Side-chain changes in a nanobody designed against a Spirosoma RidA family protein

A helical aspartate, approached by both CDR2 and CDR3 of the starting nanobody, marked the site on the target, a RidA family protein from Spirosoma. The site also included a strand bearing an isoleucine and a lysine-rich C-terminal tail.

Target sequence: MPYPFSMGVISNGLLFVSGQVGTDPQTSKVVSGGIEAETEQTIQNIRGILEDAGASLDDVVSVTVYLSNMDDFAKMNTVYKKFFKEGAYPARTTVGVAKLVFGASVEMTMTAAMPKKK

Starting nanobody (VHH): QVQLVESGGGLVQAGGSLTLSCVASGRTDDLAVMGWFRQAPGKEREFVAAIKLYGDRTNYADSVKGRFTISRDDAKNTVYLQMNSLKPEETAVYYCAASERVGNYDLPENYQYWGQGTQVTVSS

Predicted structure:
């Protein structure tokens, strides 16, 4: 059964990307390697959705990060900042949660401002 | 609210060509995708082609690859389906569809807006 949500929805020029965890697109299992690998894969999964819609990470204006363990904050940030331009980081909230789907260490959702249609 | 109106259907001989058009009107600014589906009598609605509206990327059903081309004009409110080398089994009502949703472009349930359909009849 498909899940009861869309991968992304455009409304009033904004793309709302559904929450993603660090699942391997081919196996649908959370990648091994801990928070650093999961952060990498999570952002790549979101990037794939953005690019499918015609946007990019450069268009992201807001990010929410969920961590199952706040001790991972620094390691998550080390990977996260590789995907964004220094001086142009989107707005962000990071919170700790009791559990994430599939036992993930990190989940993210992002909102992008869509580029103009050509 | 988005309205879709198809045109260009008709009778054509096998091996022939036909161009369908779909005009979108209303609140079209947030549309992510427009596409074409078809339904033959007694069959389920099936995916034909889709075009992503923030760029020119396209998807096709395997059965039509290389023969059908989906495109849009600069106005962004009209989508075309060029159908070449038509086969009698492609006789169907062709429906235009559109959505603000991203992904799963081959699934009818992910499309929010539908036209009334245009009949294509391919004679042998």
């Amino acid at each position: 059964m498909p899940y009861p949500f869309s991968m992304g929805v455009i409304s009033n020029g904004l793309l709302f990307v559904s929450g993603q965890v660090g699942t391997d697109p081919q196996t649908s299992k959370v990648v091994s390697g801990g928070i650093e690998a999961e952060t990498e894969q999570t952002i790549q999964n979101i990037r794939g959705i953005l690019e499918d819609a015609g946007a990019s990470l450069d268009d992201v204006v807001s990010v929410t990060v969920y961590l199952s363990n706040m001790d991972d904050f620094a390691k998550m940030n080390t990977v996260y900042k590789k995907f964004f331009k220094e001086g142009a980081y989107p707005a962000r909230t990071t919170v700790g949660v009791a559990k994430l789907v599939f036992g993930a260490s990190v989940e993210m959702t992002m909102t992008a401002a869509m580029p103009k249609k050509k | 609210q988005v309205q879709l109106v198809e045109s260009g259907g008709g009778l054509v001989q096998a091996g022939g060509s036909l161009t369908l058009s779909c005009v979108a009107s209303g609140r079209t600014d947030d549309l992510a995708v427009m596409g074409w589906f078809r339904q033959a009598p007694g069959k389920e609605r099936e995916f034909v082609a889709a075009i992503k509206l923030y760029g020119d990327r396209t998807n096709y059903a395997d059965s039509v690859k290389g023969r059908f081309t989906i495109s849009r004009d600069d106005a962004k409110n009209t989508v075309y389906l060029q159908m070449n080398s038509l086969k009698p089994e492609e006789t169907a009502v062709y429906y235009c569809a559109a959505s603000e949703r991203v992904g799963n472009y081959d699934l009818p349930e992910n499309y929010q807006y539908w036209g009334q359909g245009t009949q294509v009849t391919v004679s042998s």

Residues are numbered sequentially along each chain, not by an antibody convention, and all edits were to the binder. Every structure and binding outcome here was computed, and none was measured in an experiment.

Step 1 applied L31G + L53V to the starting design, where the L31 backbone hydrogen-bonded to target K117 and L53 grazed the same lysine. Computed binding went down sharply. Binder V53 and D74 now met target K117, but the lysine lost its bonds to the CDR1 backbone at positions 28, 29 and 31. The flexible glycine may have loosened that loop.

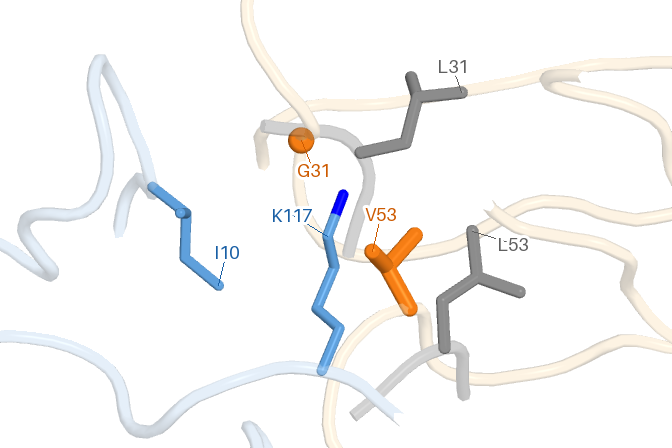
L31G + L53V near target I10 and K117, with old side chains gray, new ones orange and target residues blue. Only one of the repeated predictions is pictured each time, with dashes for its possible hydrogen bonds; only those that persist from model to model count as bonds in the text.

Step 2, Y54W + D56N, changed a tyrosine lying against target I10, M114, P115 and K117, and an aspartate with no lasting contact. Predicted binding was essentially unchanged, and the starting design remained the current lead. W54 kept those neighbors and added a hydrogen bond to the target P115 backbone, suggesting that this patch had room for a larger ring.

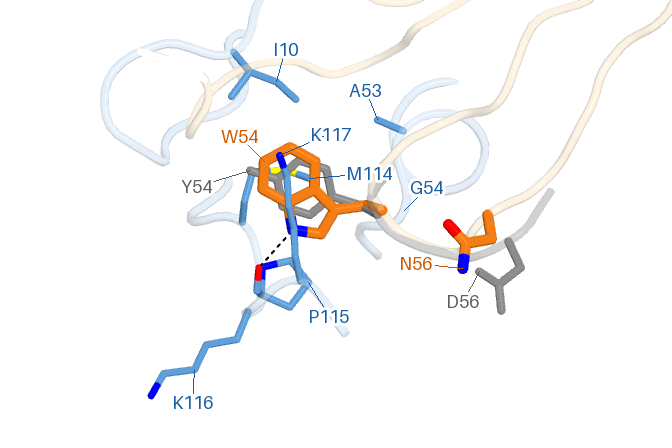
Y54W + D56N with target I10, M114, P115 and K117.

In step 3, A32P + V102L + G103S, the old A32 touched target I10, V102 paired with the backbone of target G8 and rested on G8 and A53, and G103 brushed target D52. The result was a large predicted loss. The binder could not be placed reliably, so no contacts were available to explain it.

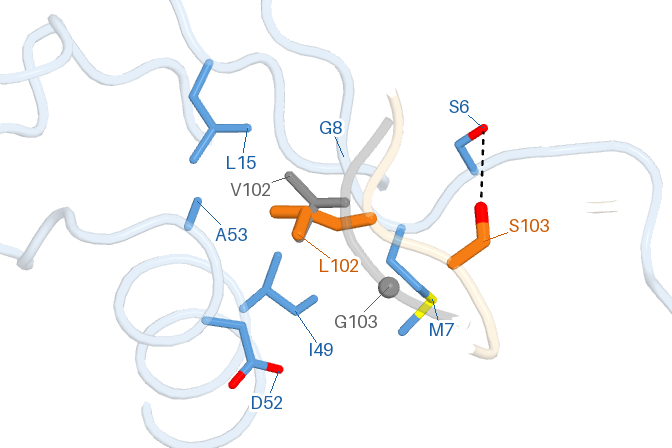
V102L + G103S with target G8, L15, I49, D52 and A53.

Step 4, R57Q + V102M, replaced the valine over target G8 and an arginine that hydrogen-bonded to the backbone of target E51 and D52. The variant was predicted to bind much more weakly. M102 preserved the valine's contacts and reached target D52, but Q57 disengaged and binder Y105 no longer lay against that aspartate. Glutamine, shorter and uncharged, probably suited the acidic helix end less well, although methionine may have contributed.

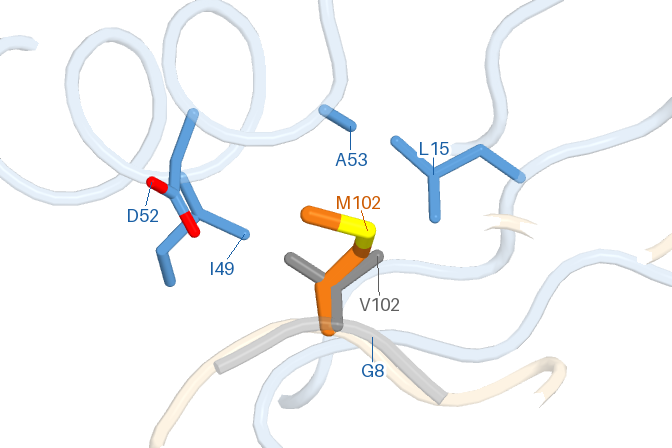
V102M among target G8, L15, I49, D52 and A53.

Step 5 was A32I + E100R + Y105N. A32 had touched target I10, E100 had paired with the I10 backbone, and Y105 had hydrogen-bonded to target D52. Computed binding went down. I32 added target A53 and R100 added target V9 while keeping the backbone pairing, but N105 made no stable contact and binder K52 packed less against target D52. Thinner coverage of the aspartate may have outweighed the additions.

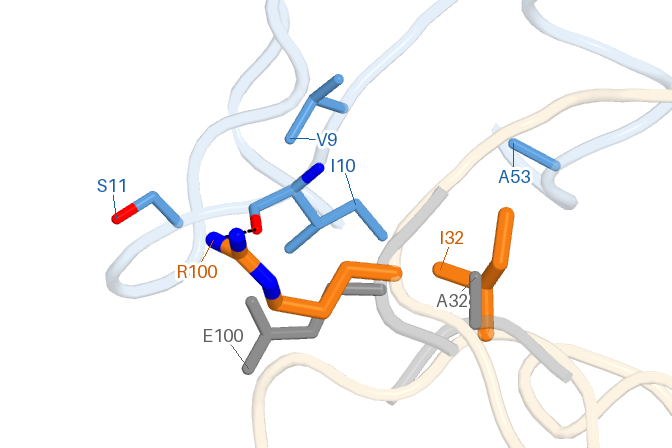
A32I + E100R with target V9, I10, S11 and A53.

Step 6, L31I + Y54E + G103S, altered the leucine bonded through its backbone to target K117, the ring against target I10 and M114, and the glycine near target D52. These edits were expected to reduce affinity greatly. No dependable model of the complex emerged. A carboxylate facing a largely nonpolar patch was a plausible but unconfirmed cause.

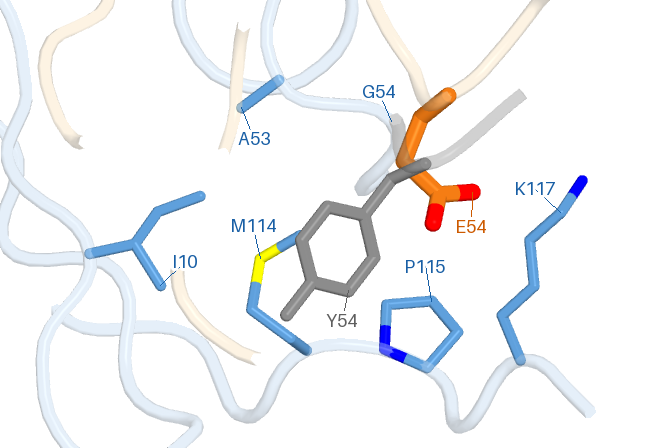
Y54E with target I10, M114, P115 and K117.

In step 7, D56Y + R57I, the aspartate had been free of the target, whereas the arginine had bonded to the backbone of target E51 and D52. A predicted loss followed. Y56 found no partner, I57 only skimmed the helix, and binder Y105 left target D52. The inability of an isoleucine side chain to donate hydrogen bonds likely played a part.

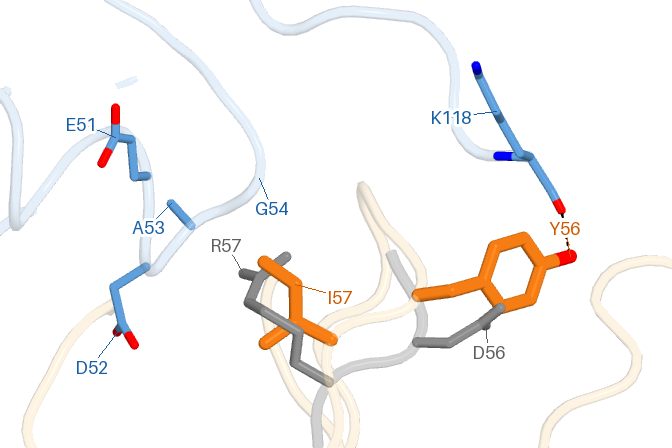
D56Y + R57I near target E51, D52, A53 and K118.

Step 8 introduced D30T + K52R. D30 had sat against target I10, S11 and N12 and hydrogen-bonded to the N12 and G13 backbone, while binder K52 had formed a salt bridge with target D52. Computed binding went down steeply. R52 kept the bridge, but T30 made only glancing contact and the CDR1 backbone released target K117. This pointed to D30 as an anchor for the loop, though the edits were not separated.

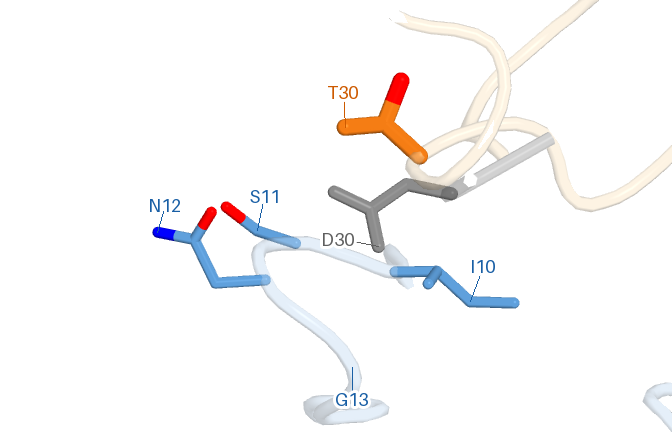
D30T beside target I10, S11, N12 and G13.

Step 9, Y54F + R101Y + G103N, changed the ring against target I10 and the tail, an arginine resting on target S6, and the glycine near target D52. The design was predicted to bind far more weakly. F54 kept most of its neighbors, Y101 moved to target V9, and N103 bonded to target S6 and M7. Binder R57 and Y105 both lost hydrogen bonds to target D52, so a rearranged CDR3 may have cost more than it gained.

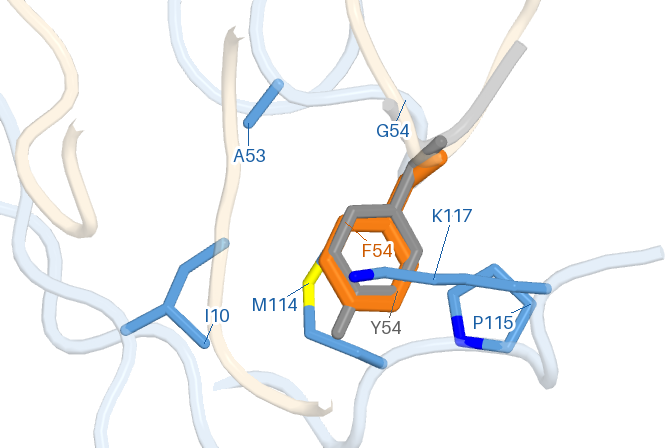
Y54F with target I10, G54, M114, P115 and K117.

Step 10, A32Y + Y54F + E100V, involved residues that all met target I10: A32 and Y54 through their side chains, and E100 through its backbone. Computed binding went up, and this design became the current lead. Y32 hydrogen-bonded to target D52 and covered D52 and A53, while binder Y105 withdrew and the G103 backbone bonded to the aspartate. F54 stayed on the nonpolar patch and V100 kept the backbone pairing. The reach of Y32 to the helix was a likely contributor, but the gain belonged to the edits jointly.

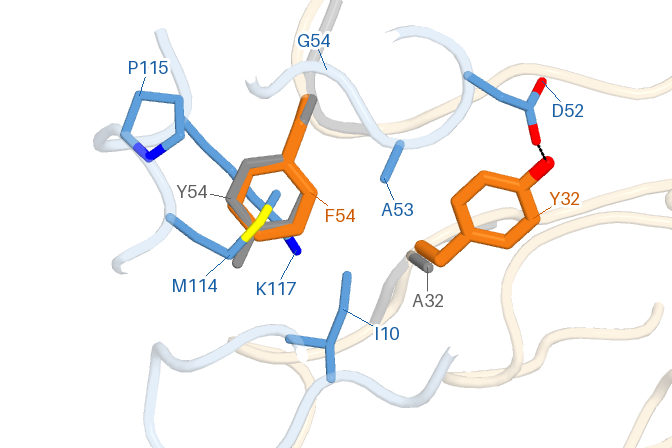
A32Y + Y54F with target I10, D52, A53, M114 and K117.

Step 11 added D30M + V100S to the new lead, in which D30 bonded to the backbone of target N12 and G13 and V100 paired with target I10. The predicted loss was large. S100 maintained the pairing, whereas M30 lay on target I10 and S11 without hydrogen bonds, and binder D29 let go of target K117. As in step 8, the target's turn appeared to favor a carboxylate.

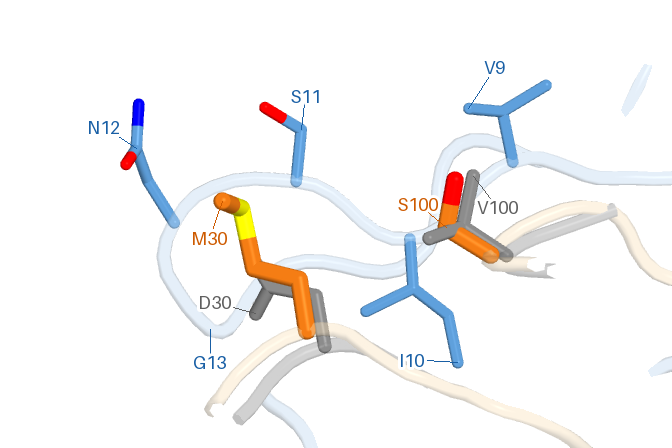
D30M + V100S along target V9, I10, S11, N12 and G13.

Step 12, K52Q + F54N + V100I, replaced the salt-bridge partner of target D52, the ring on target I10, M114 and K117, and the valine paired with the strand. Much weaker binding was predicted. I100 gained target V9, but Q52 offered the aspartate only a neutral hydrogen bond and N54 retained just target M114. Loss of the charge, the aromatic surface or both could account for the result.

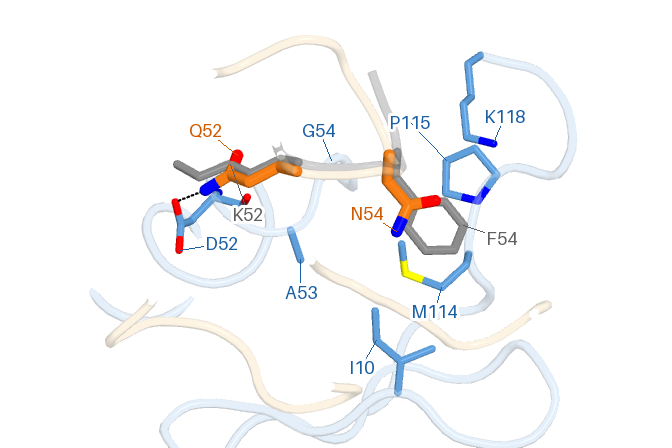
K52Q + F54N with target I10, D52, M114 and P115.

In step 13, F54Y + R57K, the phenylalanine had covered target I10, M114 and K117, and the arginine had bonded to the backbone of target E51 and D52. The pair was expected to reduce affinity. Y54 had the same neighbors, but K57 held no steady contact, and binder Y32 and G103 each loosened from target D52. Positive charge alone apparently did not replace the forked hydrogen-bonding group of arginine.

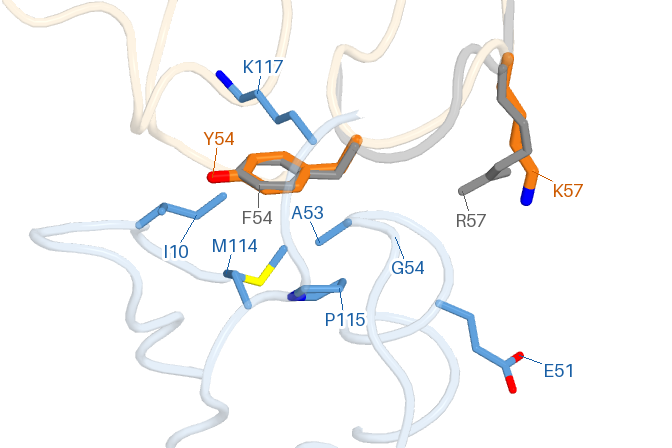
F54Y + R57K with target I10, E51, M114 and K117.

Step 14 was R57Y + G103R, where R57 had engaged the target's helix end and the G103 backbone had bonded to target D52. Computed binding went down. R103 formed a salt bridge with that aspartate and touched target M7 and I49, yet Y57 stood clear and binder Y32 no longer packed against D52. The new bridge seemingly did not repay what was lost around it.

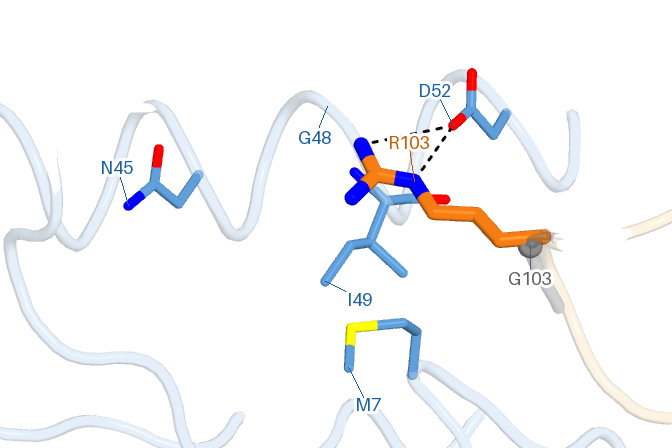
G103R among target M7, N45, G48, I49 and D52.

Step 15, Y32V + R101Y, exchanged the tyrosine on target D52 and A53 and the arginine on target S6. This variant was predicted to bind more weakly than the current lead. V32 touched target I10 and A53, Y101 shifted to target V9, and binder Y105 returned to the aspartate as G103 left it. The partial return to the starting arrangement supported a role for Y32, although R101Y had also accompanied the loss in step 9.

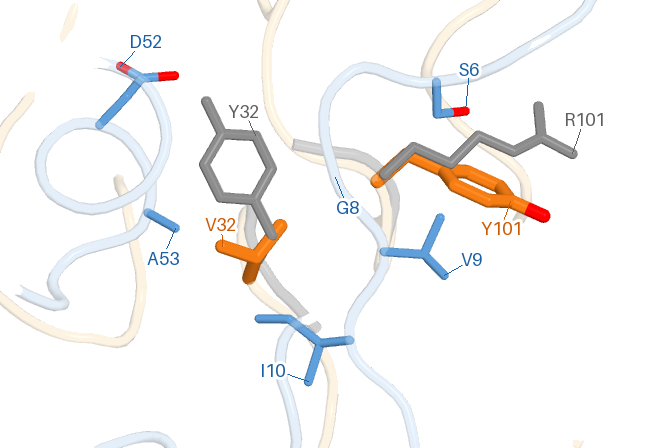
Y32V + R101Y with target S6, V9, I10, D52 and A53.

Step 16 combined R27S + L31I + R57K. R27 had grazed target N12, the L31 backbone had bonded to target K117, and R57 had reached the backbone of target E51 and D52. The outcome was a predicted loss. I31 preserved its bond, while S27 and K57 had no stable partners. As in step 13, lysine at 57 coincided with looser packing of binder Y32 on target D52, making it the likeliest cause.

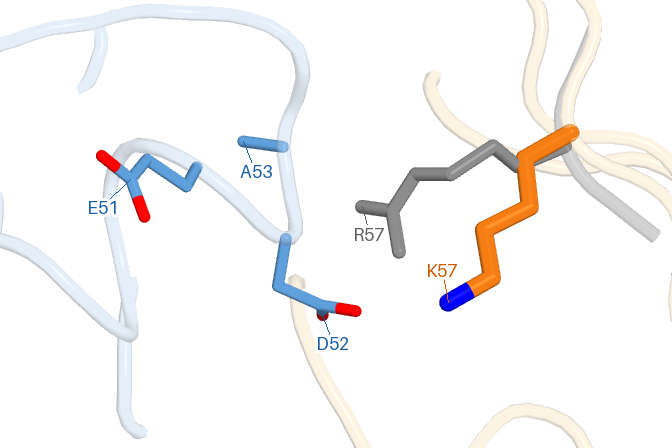
R57K near target E51, D52 and A53.

Step 17, G55T + G103N, replaced a CDR2 glycine with no lasting contact and the CDR3 glycine whose backbone bonded to target D52. The design was predicted to bind more tightly and became the current lead. T55 lightly touched target residues E51 to G54. N103 hydrogen-bonded to target S6 and the M7 backbone, and binder V102 also paired with M7, although binder R57 lost its bond to target D52. Longer contact between CDR3 and the target backbone may explain the gain. N103 had made the same contacts in the large predicted loss of step 9, so any benefit probably depended on the surrounding residues.

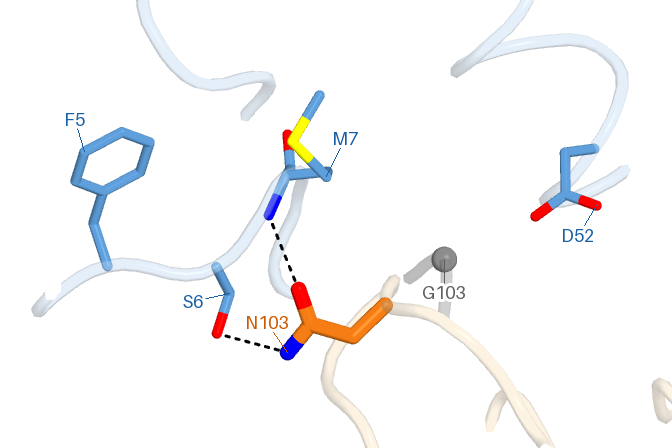
G103N with target F5, S6, M7 and D52.

Step 18 applied L31Y + L53I to that lead, in which both leucines met target K117, L31 by a backbone bond and L53 by packing. Computed binding went down. I53 still touched the lysine and binder D30 gained a salt bridge to it, but Y31 only brushed target I10 and the CDR1 backbone bonds to K117 disappeared. As with glycine in step 1, a residue far from leucine in size may have reshaped the loop, though position 53 changed both times.

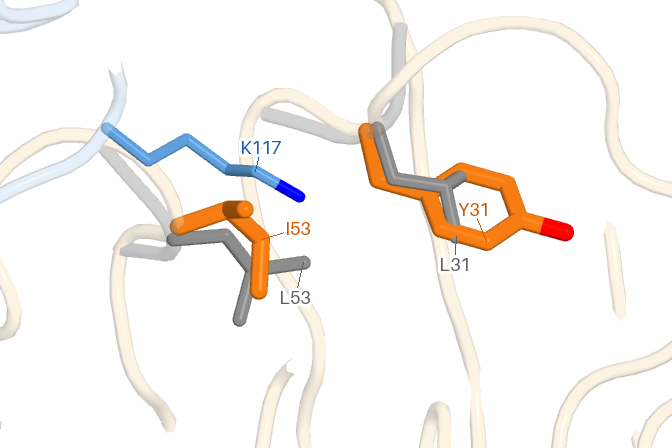
L31Y + L53I around target K117.

The best design overall came from step 17. It carried A32Y + Y54F + G55T + E100V + G103N, had a confidently modelled interface, and was predicted to bind more tightly than the start.

Final nanobody: QVQLVESGGGLVQAGGSLTLSCVASGRTDDLYVMGWFRQAPGKEREFVAAIKLFTDRTNYADSVKGRFTISRDDAKNTVYLQMNSLKPEETAVYYCAASVRVNNYDLPENYQYWGQGTQVTVSS

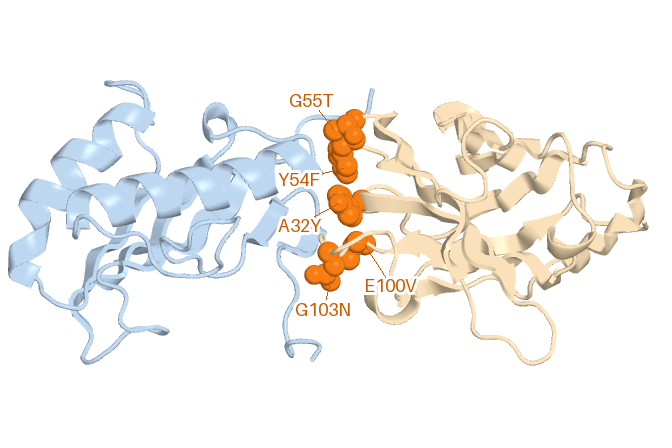
The whole final complex, with the target pale blue, the binder pale orange and side chains that differ from the start as orange spheres.

Because edits always came in groups, the preferences at single positions remained inferences. In CDR1, the predictions favored aspartate at 30 for the backbone of target N12 and G13, a leucine-sized residue at 31 with the loop backbone holding target K117, and tyrosine at 32 for target D52 and A53. In CDR2, they favored a positive side chain at 52 facing target D52, an aromatic ring at 54 over target I10 and M114, and arginine at 57, although its contacts had faded in the final model. In CDR3, they favored backbone pairing with the target strand through valines at 100 and 102, arginine at 101 on target S6, and asparagine at 103 when accompanied by threonine at 55. They disfavored replacing binder D30 or R57, nonaromatic polar residues at 54, glycine or tyrosine at 31, tyrosine at 101, and new salt bridges gained at the expense of hydrogen bonds involving the backbone.